Reading a minibinder interface on a minor capsid protein

The target is a minor capsid protein, and the surface covered by the binder combines a looping N-terminal stretch, a short helical segment and the face of several strands. Hydrophobic side chains lie there among polar and charged ones. The binder is a 91-residue minibinder that meets this surface mainly through two helices and a strand.

Target sequence: MNANSPIPVFVLVHNVIVQETHNKSSPANSIYDDNQPTNHEINRVRVQPVNKKELSSQIPTIQGYNYILFIDRINSINQDNYLPQIDDTVIFDGQKHTITQISAVYSLEKEPHHWEVLLT

Starting binder sequence: DEIIIFNDDSKVNAYNIRTMISIVRDFFKEELKKGDGEVDVEKLREKLKEFISYFMSIIEEAKKAGLKNVDEVKDEFEDVIDEIMKLLESQ

Modelled complex:
């Protein structure tokens, strides 16, 4: 058994598209690919509303987000191996959300167990 | 932004358990809401048993690794399980 015990697949029922923003402030980049953000599909993830009361004891200033996205290292499918970054856009259920925080969560191994991505 | 935390026994296990507690609570809340009398309580009880087995595997692994605060983490999990059991019984 994996010592980390990955997030079970039966709760990873969602799919998202992460639009890479790349800090498009570079003038050269705006000329060639300004209209076409790079999209990364990540499958077998979990998106759920944030229980602000439950989380506020750990993160006193959680006013800037409403959802949390869980990506499991083992059971989620991230074909591009793209790690979402702050300010990227996450498209879920036709709605756009901005990433405000990303945390790598570790267990017994050096590689992350999963990632927690806070969304507006 | 990325923080690598090694060998902080209580913090590592707390993240894993807290994550799974949050997911379990939301999963059962969503399933019980959209059931509308179509809730298959027996199927949800089987999923709960699967979660319990999963958590106990994590607990045993943590004990074998010598991690501390395992009993505290187990108590948190049992409180959530009791909450879910009450919700299932109210169906």

All structures and outcomes here are computed by a model, and none is measured. Each step is compared with the parent sequence, meaning the best design so far. Replacements always refer to the binder.

What does T19H do in the first helix, where binder Thr19 lies against target Phe70 and His114 and hydrogen-bonds to Glu116? Result: predicted affinity falls. His19 keeps the Phe70 contact and the hydrogen bond but loses His114, so a ring may be too bulky for this site.

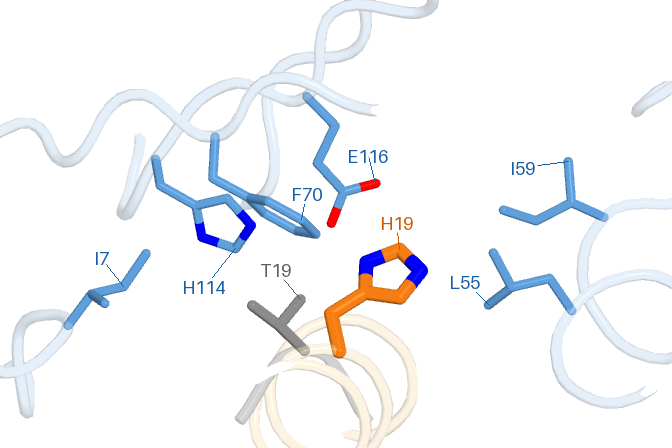
T19H near target Phe70, His114 and Glu116, with the old side chain gray, the new one orange and target residues blue. Only one of the repeated predictions is pictured each time, with dashes for its possible hydrogen bonds; only those that persist from model to model count as bonds in the text.

How does I23M+F51Y fare? Binder Ile23 touches target Ile7, Val11 and Phe70, while Phe51 on the second helix meets Phe10 and Val11. Result: predicted affinity falls, and the model cannot place the binder with confidence. A flexible chain or an added hydroxyl could disturb this hydrophobic cluster, but their effects cannot be separated.

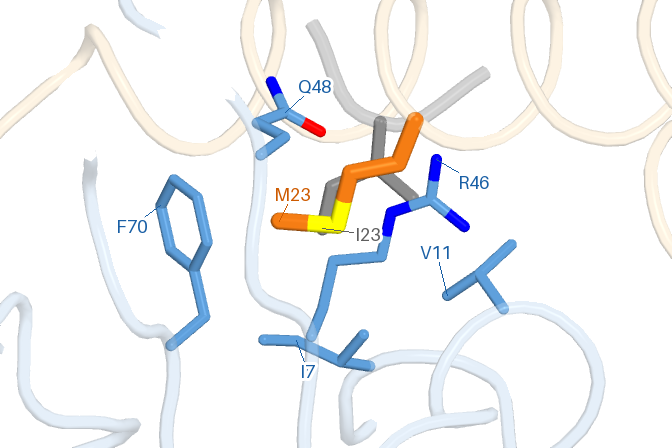
I23M near target Ile7, Val11 and Phe70.

What about M20F+L67V? Binder Met20 rests on target Ile7 and Pro8, and loop residue Leu67 has no lasting target contact. Result: predicted affinity drops, again without a reliable binding arrangement. The rigid ring is a plausible cause, though the loop replacement may contribute.

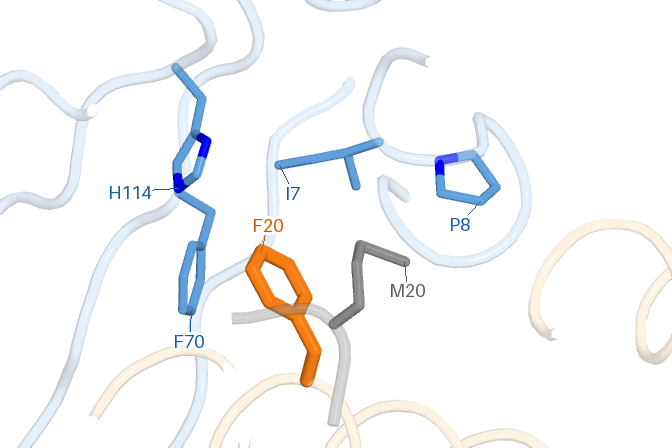
M20F near target Ile7 and Pro8.

What follows from F27Y+E61N, given that binder Phe27 covers target Phe10 and Val11, and Glu61 touches Ala3? Result: predicted affinity hardly moves. Tyr27 keeps both partners, while Asn61 hydrogen-bonds to the Ala3 backbone and reaches Leu108, for no net benefit.

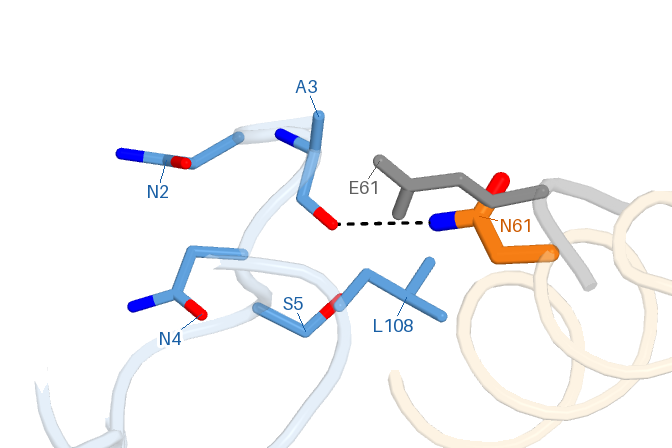
E61N near target Ala3 and Leu108.

What happens with S22Y, at a first-helix serine that hydrogen-bonds to target Gln48? Result: predicted affinity rises, and this becomes the parent sequence. Tyr22 lies against target Glu54, and the binder resettles, bringing its Ile23 to Arg46 and Val24 to Val11 while losing some second-helix contacts. The larger ring probably covers surface that serine cannot reach.

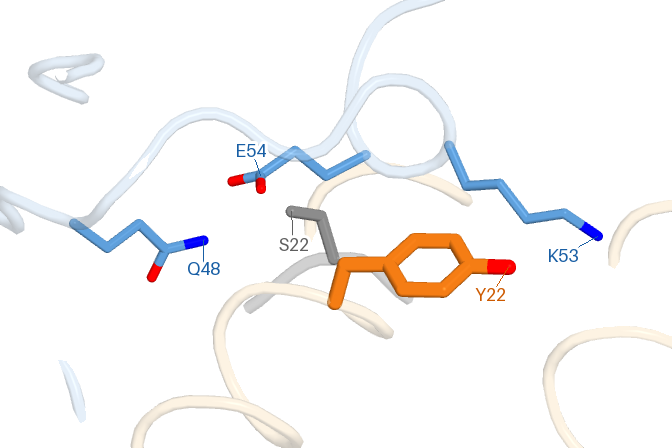
S22Y near target Gln48, Lys53 and Glu54.

What does F6P+D8E do in the binder loop, where Phe6 touches target Gln58 and Asp8 has no regular partner? Result: predicted affinity stays about level. Neither new residue holds a target contact, suggesting that these side chains contribute little.

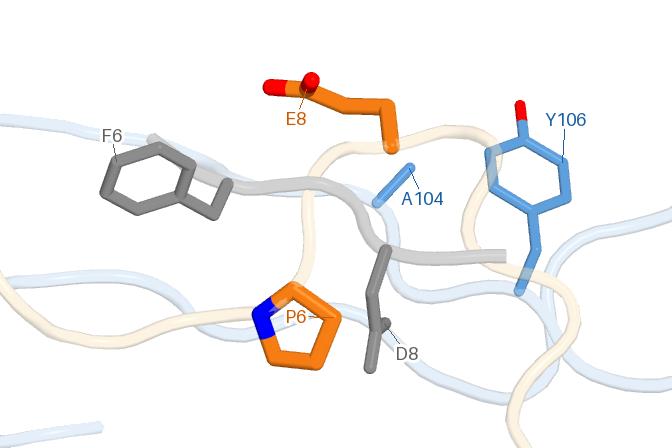
F6P+D8E near target Ala104 and Tyr106, with the old binder overlaid on the new pose.

How does F27Y+A62H compare? Binder Phe27 sits on target Phe10 and Val11, and Ala62 in the second helix only grazes Ala3. Result: predicted affinity rises, and both replacements are carried forward. Tyr27 keeps the same partners, while His62 hydrogen-bonds to Ser107 and leans on Leu108 as the binder moves. Histidine's reach is an attractive explanation, since F27Y appeared earlier in a neutral pair, but neither replacement is tested alone.

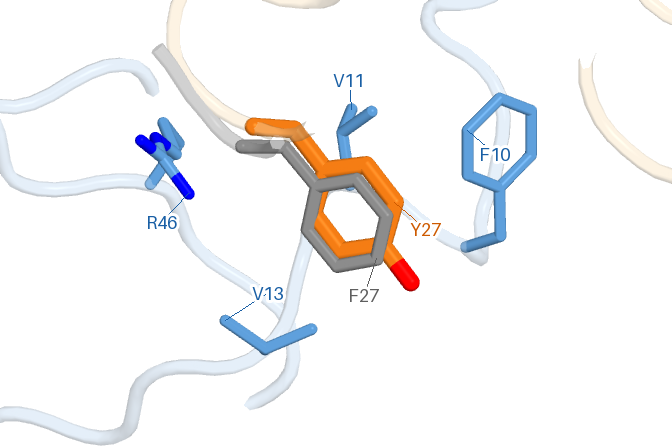
F27Y near target Phe10 and Val11.

What comes of N16M+A65L? Binder Asn16, in the first helix, touches target Val105 and Tyr106 and hydrogen-bonds to the Tyr106 backbone; Ala65 brushes Leu108. Result: predicted affinity is little changed. The binder repositions, Met16 meets Ser5 and His113, and Leu65 makes only glancing contact. Binder Tyr15 gains a hydrogen bond to Glu116 as Thr19 loses one, so gains and losses may cancel.

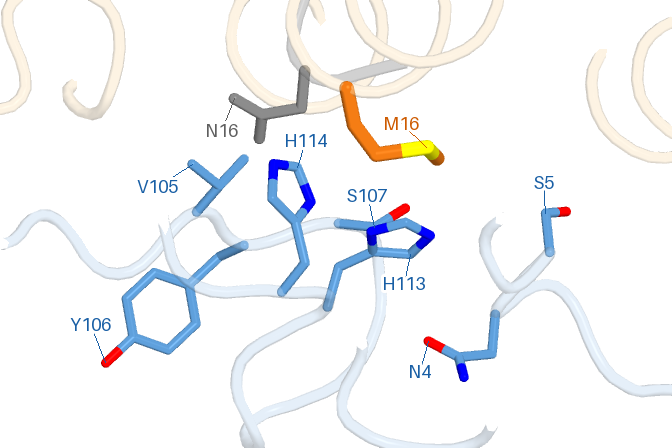
N16M near target Ser5, Val105, Tyr106 and His113.

What about F6H+S10D, where binder Phe6 skims target Tyr106 and loop residue Ser10 has no consistent contact? Result: predicted affinity holds steady. Neither replacement engages the target, which fits a peripheral role for these positions.

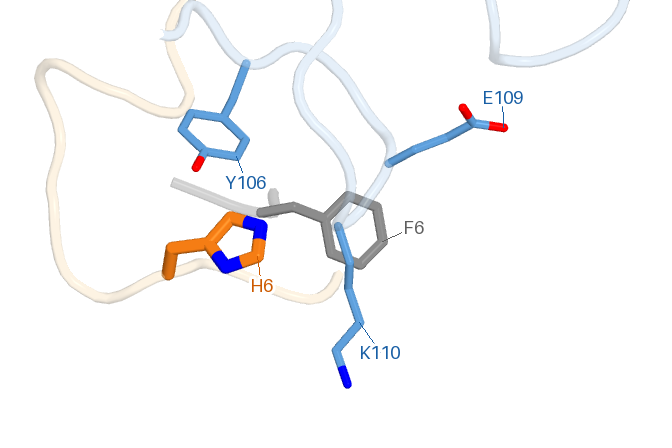
F6H near target Tyr106, Glu109 and Lys110, with the old binder overlaid on the new pose.

What does I58L+H62S do to the second helix? Binder Ile58 touches target Ser5, and His62 engages Ser107 and Leu108. Result: predicted affinity falls sharply. Leu58 moves to Ala3, which Ser62 scarcely reaches, and the displaced binder loses first-helix contacts with Tyr106, His114 and Ser5. The pair may remove a brace that positions both helices, though neither replacement can be singled out.

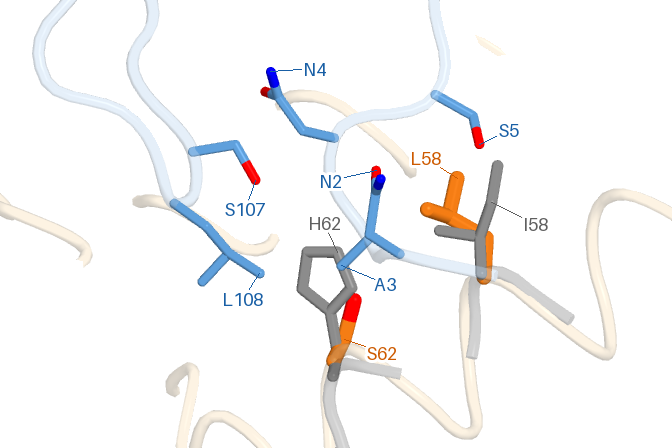
I58L+H62S near target Ala3, Ser5, Ser107 and Leu108.

How does N16M+D26G fare? Binder Asn16 contacts target Val105 and Tyr106, while Asp26 in the same helix touches and hydrogen-bonds to Gln48. Result: predicted affinity rises, and both enter the parent sequence. Met16 lies against Ser107 and His113, and Gly26 only brushes Arg46 and Gln48. The binder shifts, bringing its Ile3 to Ser103, Val12 to Leu108 and Tyr15 to Gln58. Glycine usually destabilizes a helix, but removing a side chain may allow a better fit here. Since N16M was neutral with another partner, the gain may depend on Gly26 or on the combination.

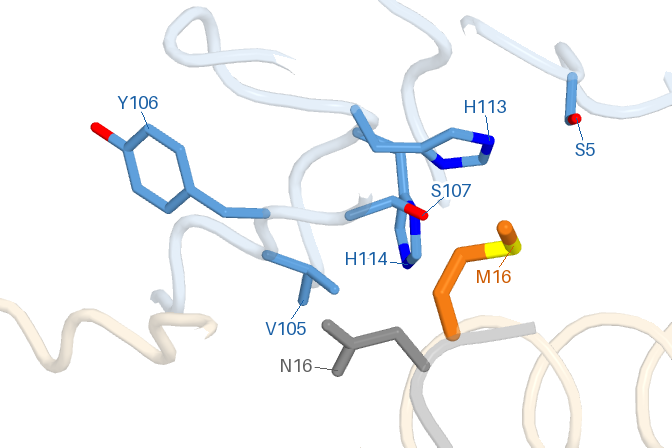
N16M near target Tyr106, Ser107 and His113.

What follows from Y54Q+H62N? Binder Tyr54, in the second helix, touches target Ser5 and Pro8 and hydrogen-bonds to the Pro6 backbone; His62 meets Ser107 and Leu108. Result: predicted affinity is about the same. Gln54 keeps Ser5 and the backbone bond, and Asn62 keeps Leu108. The hydrogen bond to Ser107 appears dispensable in this setting.

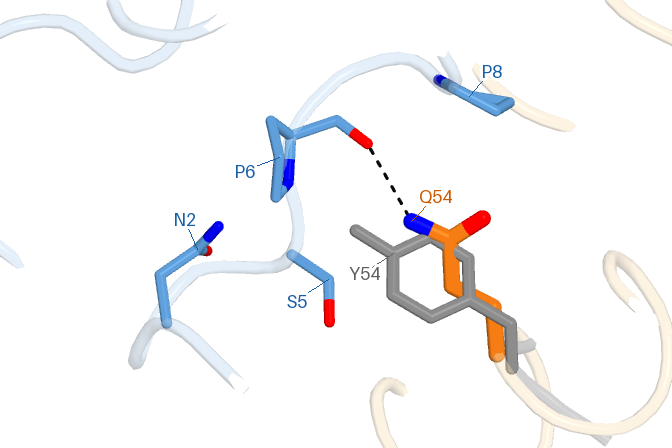
Y54Q near target Ser5, Pro6 and Pro8.

What happens with I5E+Y54Q? Binder Ile5 pairs its strand backbone with target Ala104 and Tyr106 and touches Val105, while Tyr54 engages Ser5, Pro6 and Pro8. Result: there is no clear change in predicted affinity. Gln54 retains the Pro6 bond, but Glu5 has no stable contact. The contacts do not explain why losing this strand pairing costs so little.

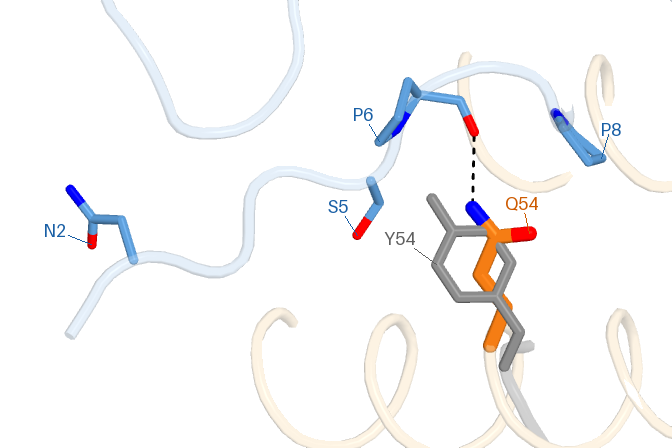
Y54Q near target Asn2, Ser5, Pro6 and Pro8.

What about R18K+H62Y, where first-helix Arg18 grazes target Gln58 and binder His62 contacts Ser107 and Leu108? Result: predicted affinity falls. Lys18 touches Gln58 and Tyr62 keeps both partners, yet binder Val12 and Ala65 leave Leu108, and Thr19 loses its hydrogen bond to Gln58. Crowding by either newcomer is possible, but the cause is unresolved.

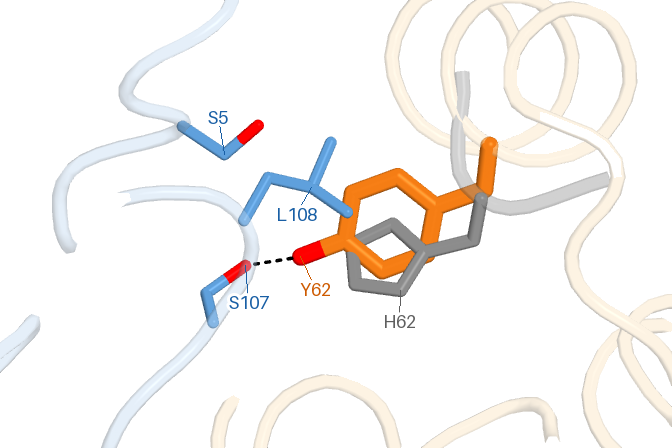
H62Y near target Ser5, Ser107 and Leu108.

What does Y15F do? Binder Tyr15, in the first helix, touches target Gln58, Val105 and Glu116, and hydrogen-bonds to Glu116. Result: predicted affinity stays much the same. Phe15 holds no persistent contact, so the hydroxyl may help position the ring without adding much overall.

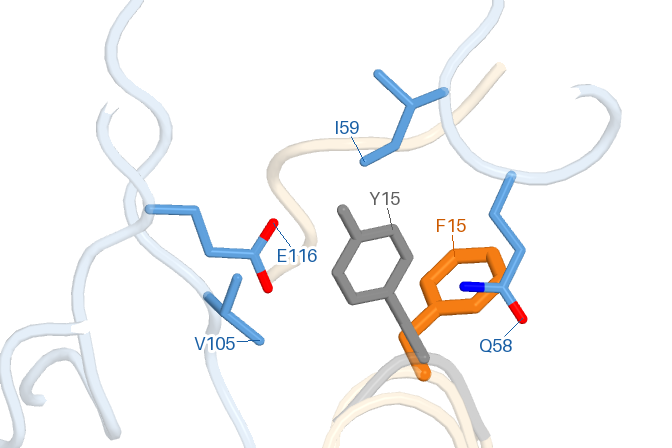
Y15F near target Gln58, Val105 and Glu116.

How does I3E+Y54Q compare? Binder Ile3 touches target Gln101 and Ser103 and pairs its backbone with Ile102 and Ala104; Tyr54 meets Ser5, Pro6 and Pro8. Result: predicted affinity is essentially unchanged. Glu3 just brushes Ala104, while Gln54 hydrogen-bonds to Ser5 and the Pro6 backbone. That Pro6 bond survives in every Gln54 variant, suggesting a donor can serve without the ring.

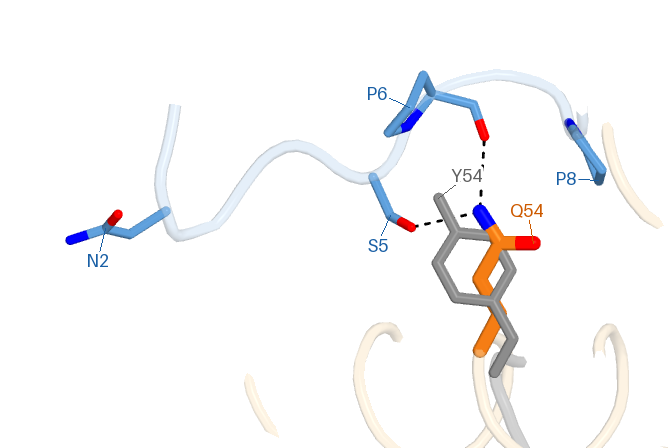
Y54Q beside target Ser5, Pro6 and Pro8.

What does M20F do by itself, at the binder methionine resting on target Ile7 and Pro8? Result: predicted affinity falls. Phe20 keeps Pro8 but loses Ile7, and binder Phe28 and Phe51 lose Phe10 and Pro8, respectively. Both M20F variants fare worse, suggesting that a flexible chain fits this site better than a rigid ring.

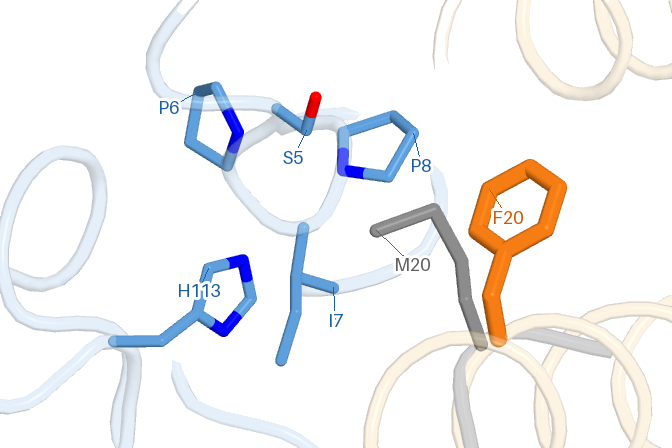
M20F near target Pro6, Ile7 and Pro8.

What comes of F6L, where binder Phe6 now leans on target Tyr106? Result: predicted affinity remains similar. Leu6 touches Ser103 instead, and binder Ile4 pairs with Ile102. The strand seems able to settle in more than one way.

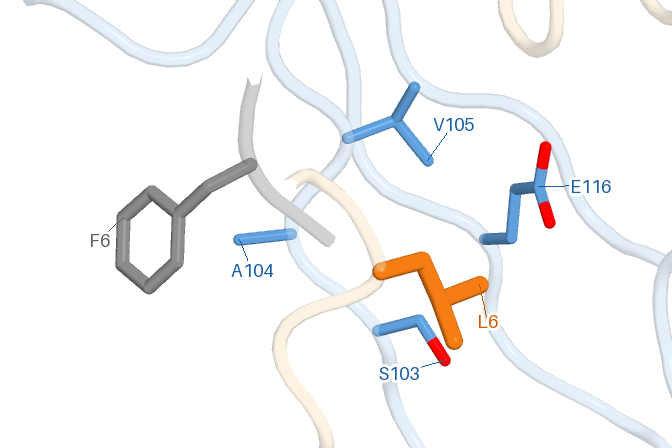
F6L near target Ser103, Ala104 and Val105, with the old binder overlaid on the new pose.

What about V12L, at a binder loop residue touching target Leu108? Result: predicted affinity shows little difference. Leu12 keeps that partner, and small gains and losses elsewhere suggest the extra bulk offers no advantage.

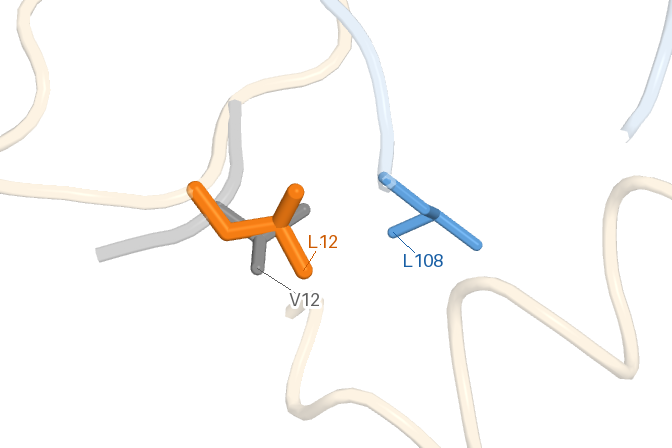
V12L near target Leu108.

The best design carries N16M+S22Y+D26G+F27Y+A62H. Its predicted affinity is far higher than that of the starting binder, and its modelled interface is confident.

Final binder sequence: DEIIIFNDDSKVNAYMIRTMIYIVRGYFKEELKKGDGEVDVEKLREKLKEFISYFMSIIEEHKKAGLKNVDEVKDEFEDVIDEIMKLLESQ

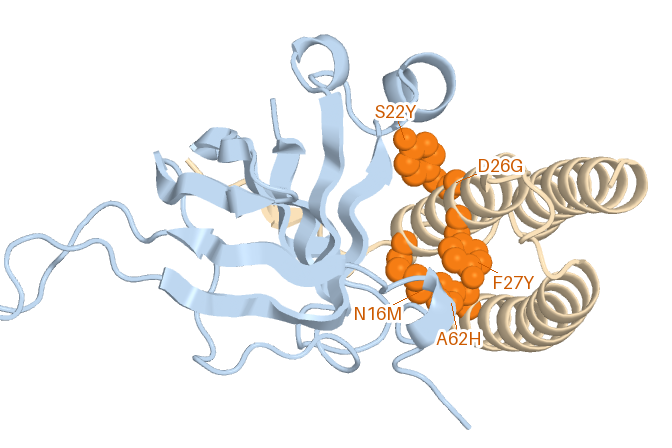
The final complex, with the target pale blue, the binder pale orange and side chains that differ from the start shown as orange spheres.

What, then, does this target want? The predictions favor a hydrophobic center, with binder Met20 and Ile23 against target Ile7 and its neighbors, and aromatic residues at binder positions 27, 28 and 51 around target Phe10. They favor small, polar Thr19 beside target Glu116, and Tyr22, the only gain isolated by a single replacement. In the final model, that tyrosine spans target Gln48, Asn51, Glu54, Leu55 and Phe70. Binder Arg25 and Glu30 flank this center with salt bridges to target Glu54 and Arg46.

Around the edge, the predictions favor binder Met16 together with Gly26, a hydrogen-bond donor at position 54 for the target Pro6 backbone, and Ile58 with a medium-sized polar residue at 62, histidine or asparagine, reaching target Leu108. The binder's strand and the loop after it tolerate the replacements tried, as does position 15. The predictions argue against histidine at 19, phenylalanine at 20, and the pairs I23M+F51Y, R18K+H62Y and especially I58L+H62S.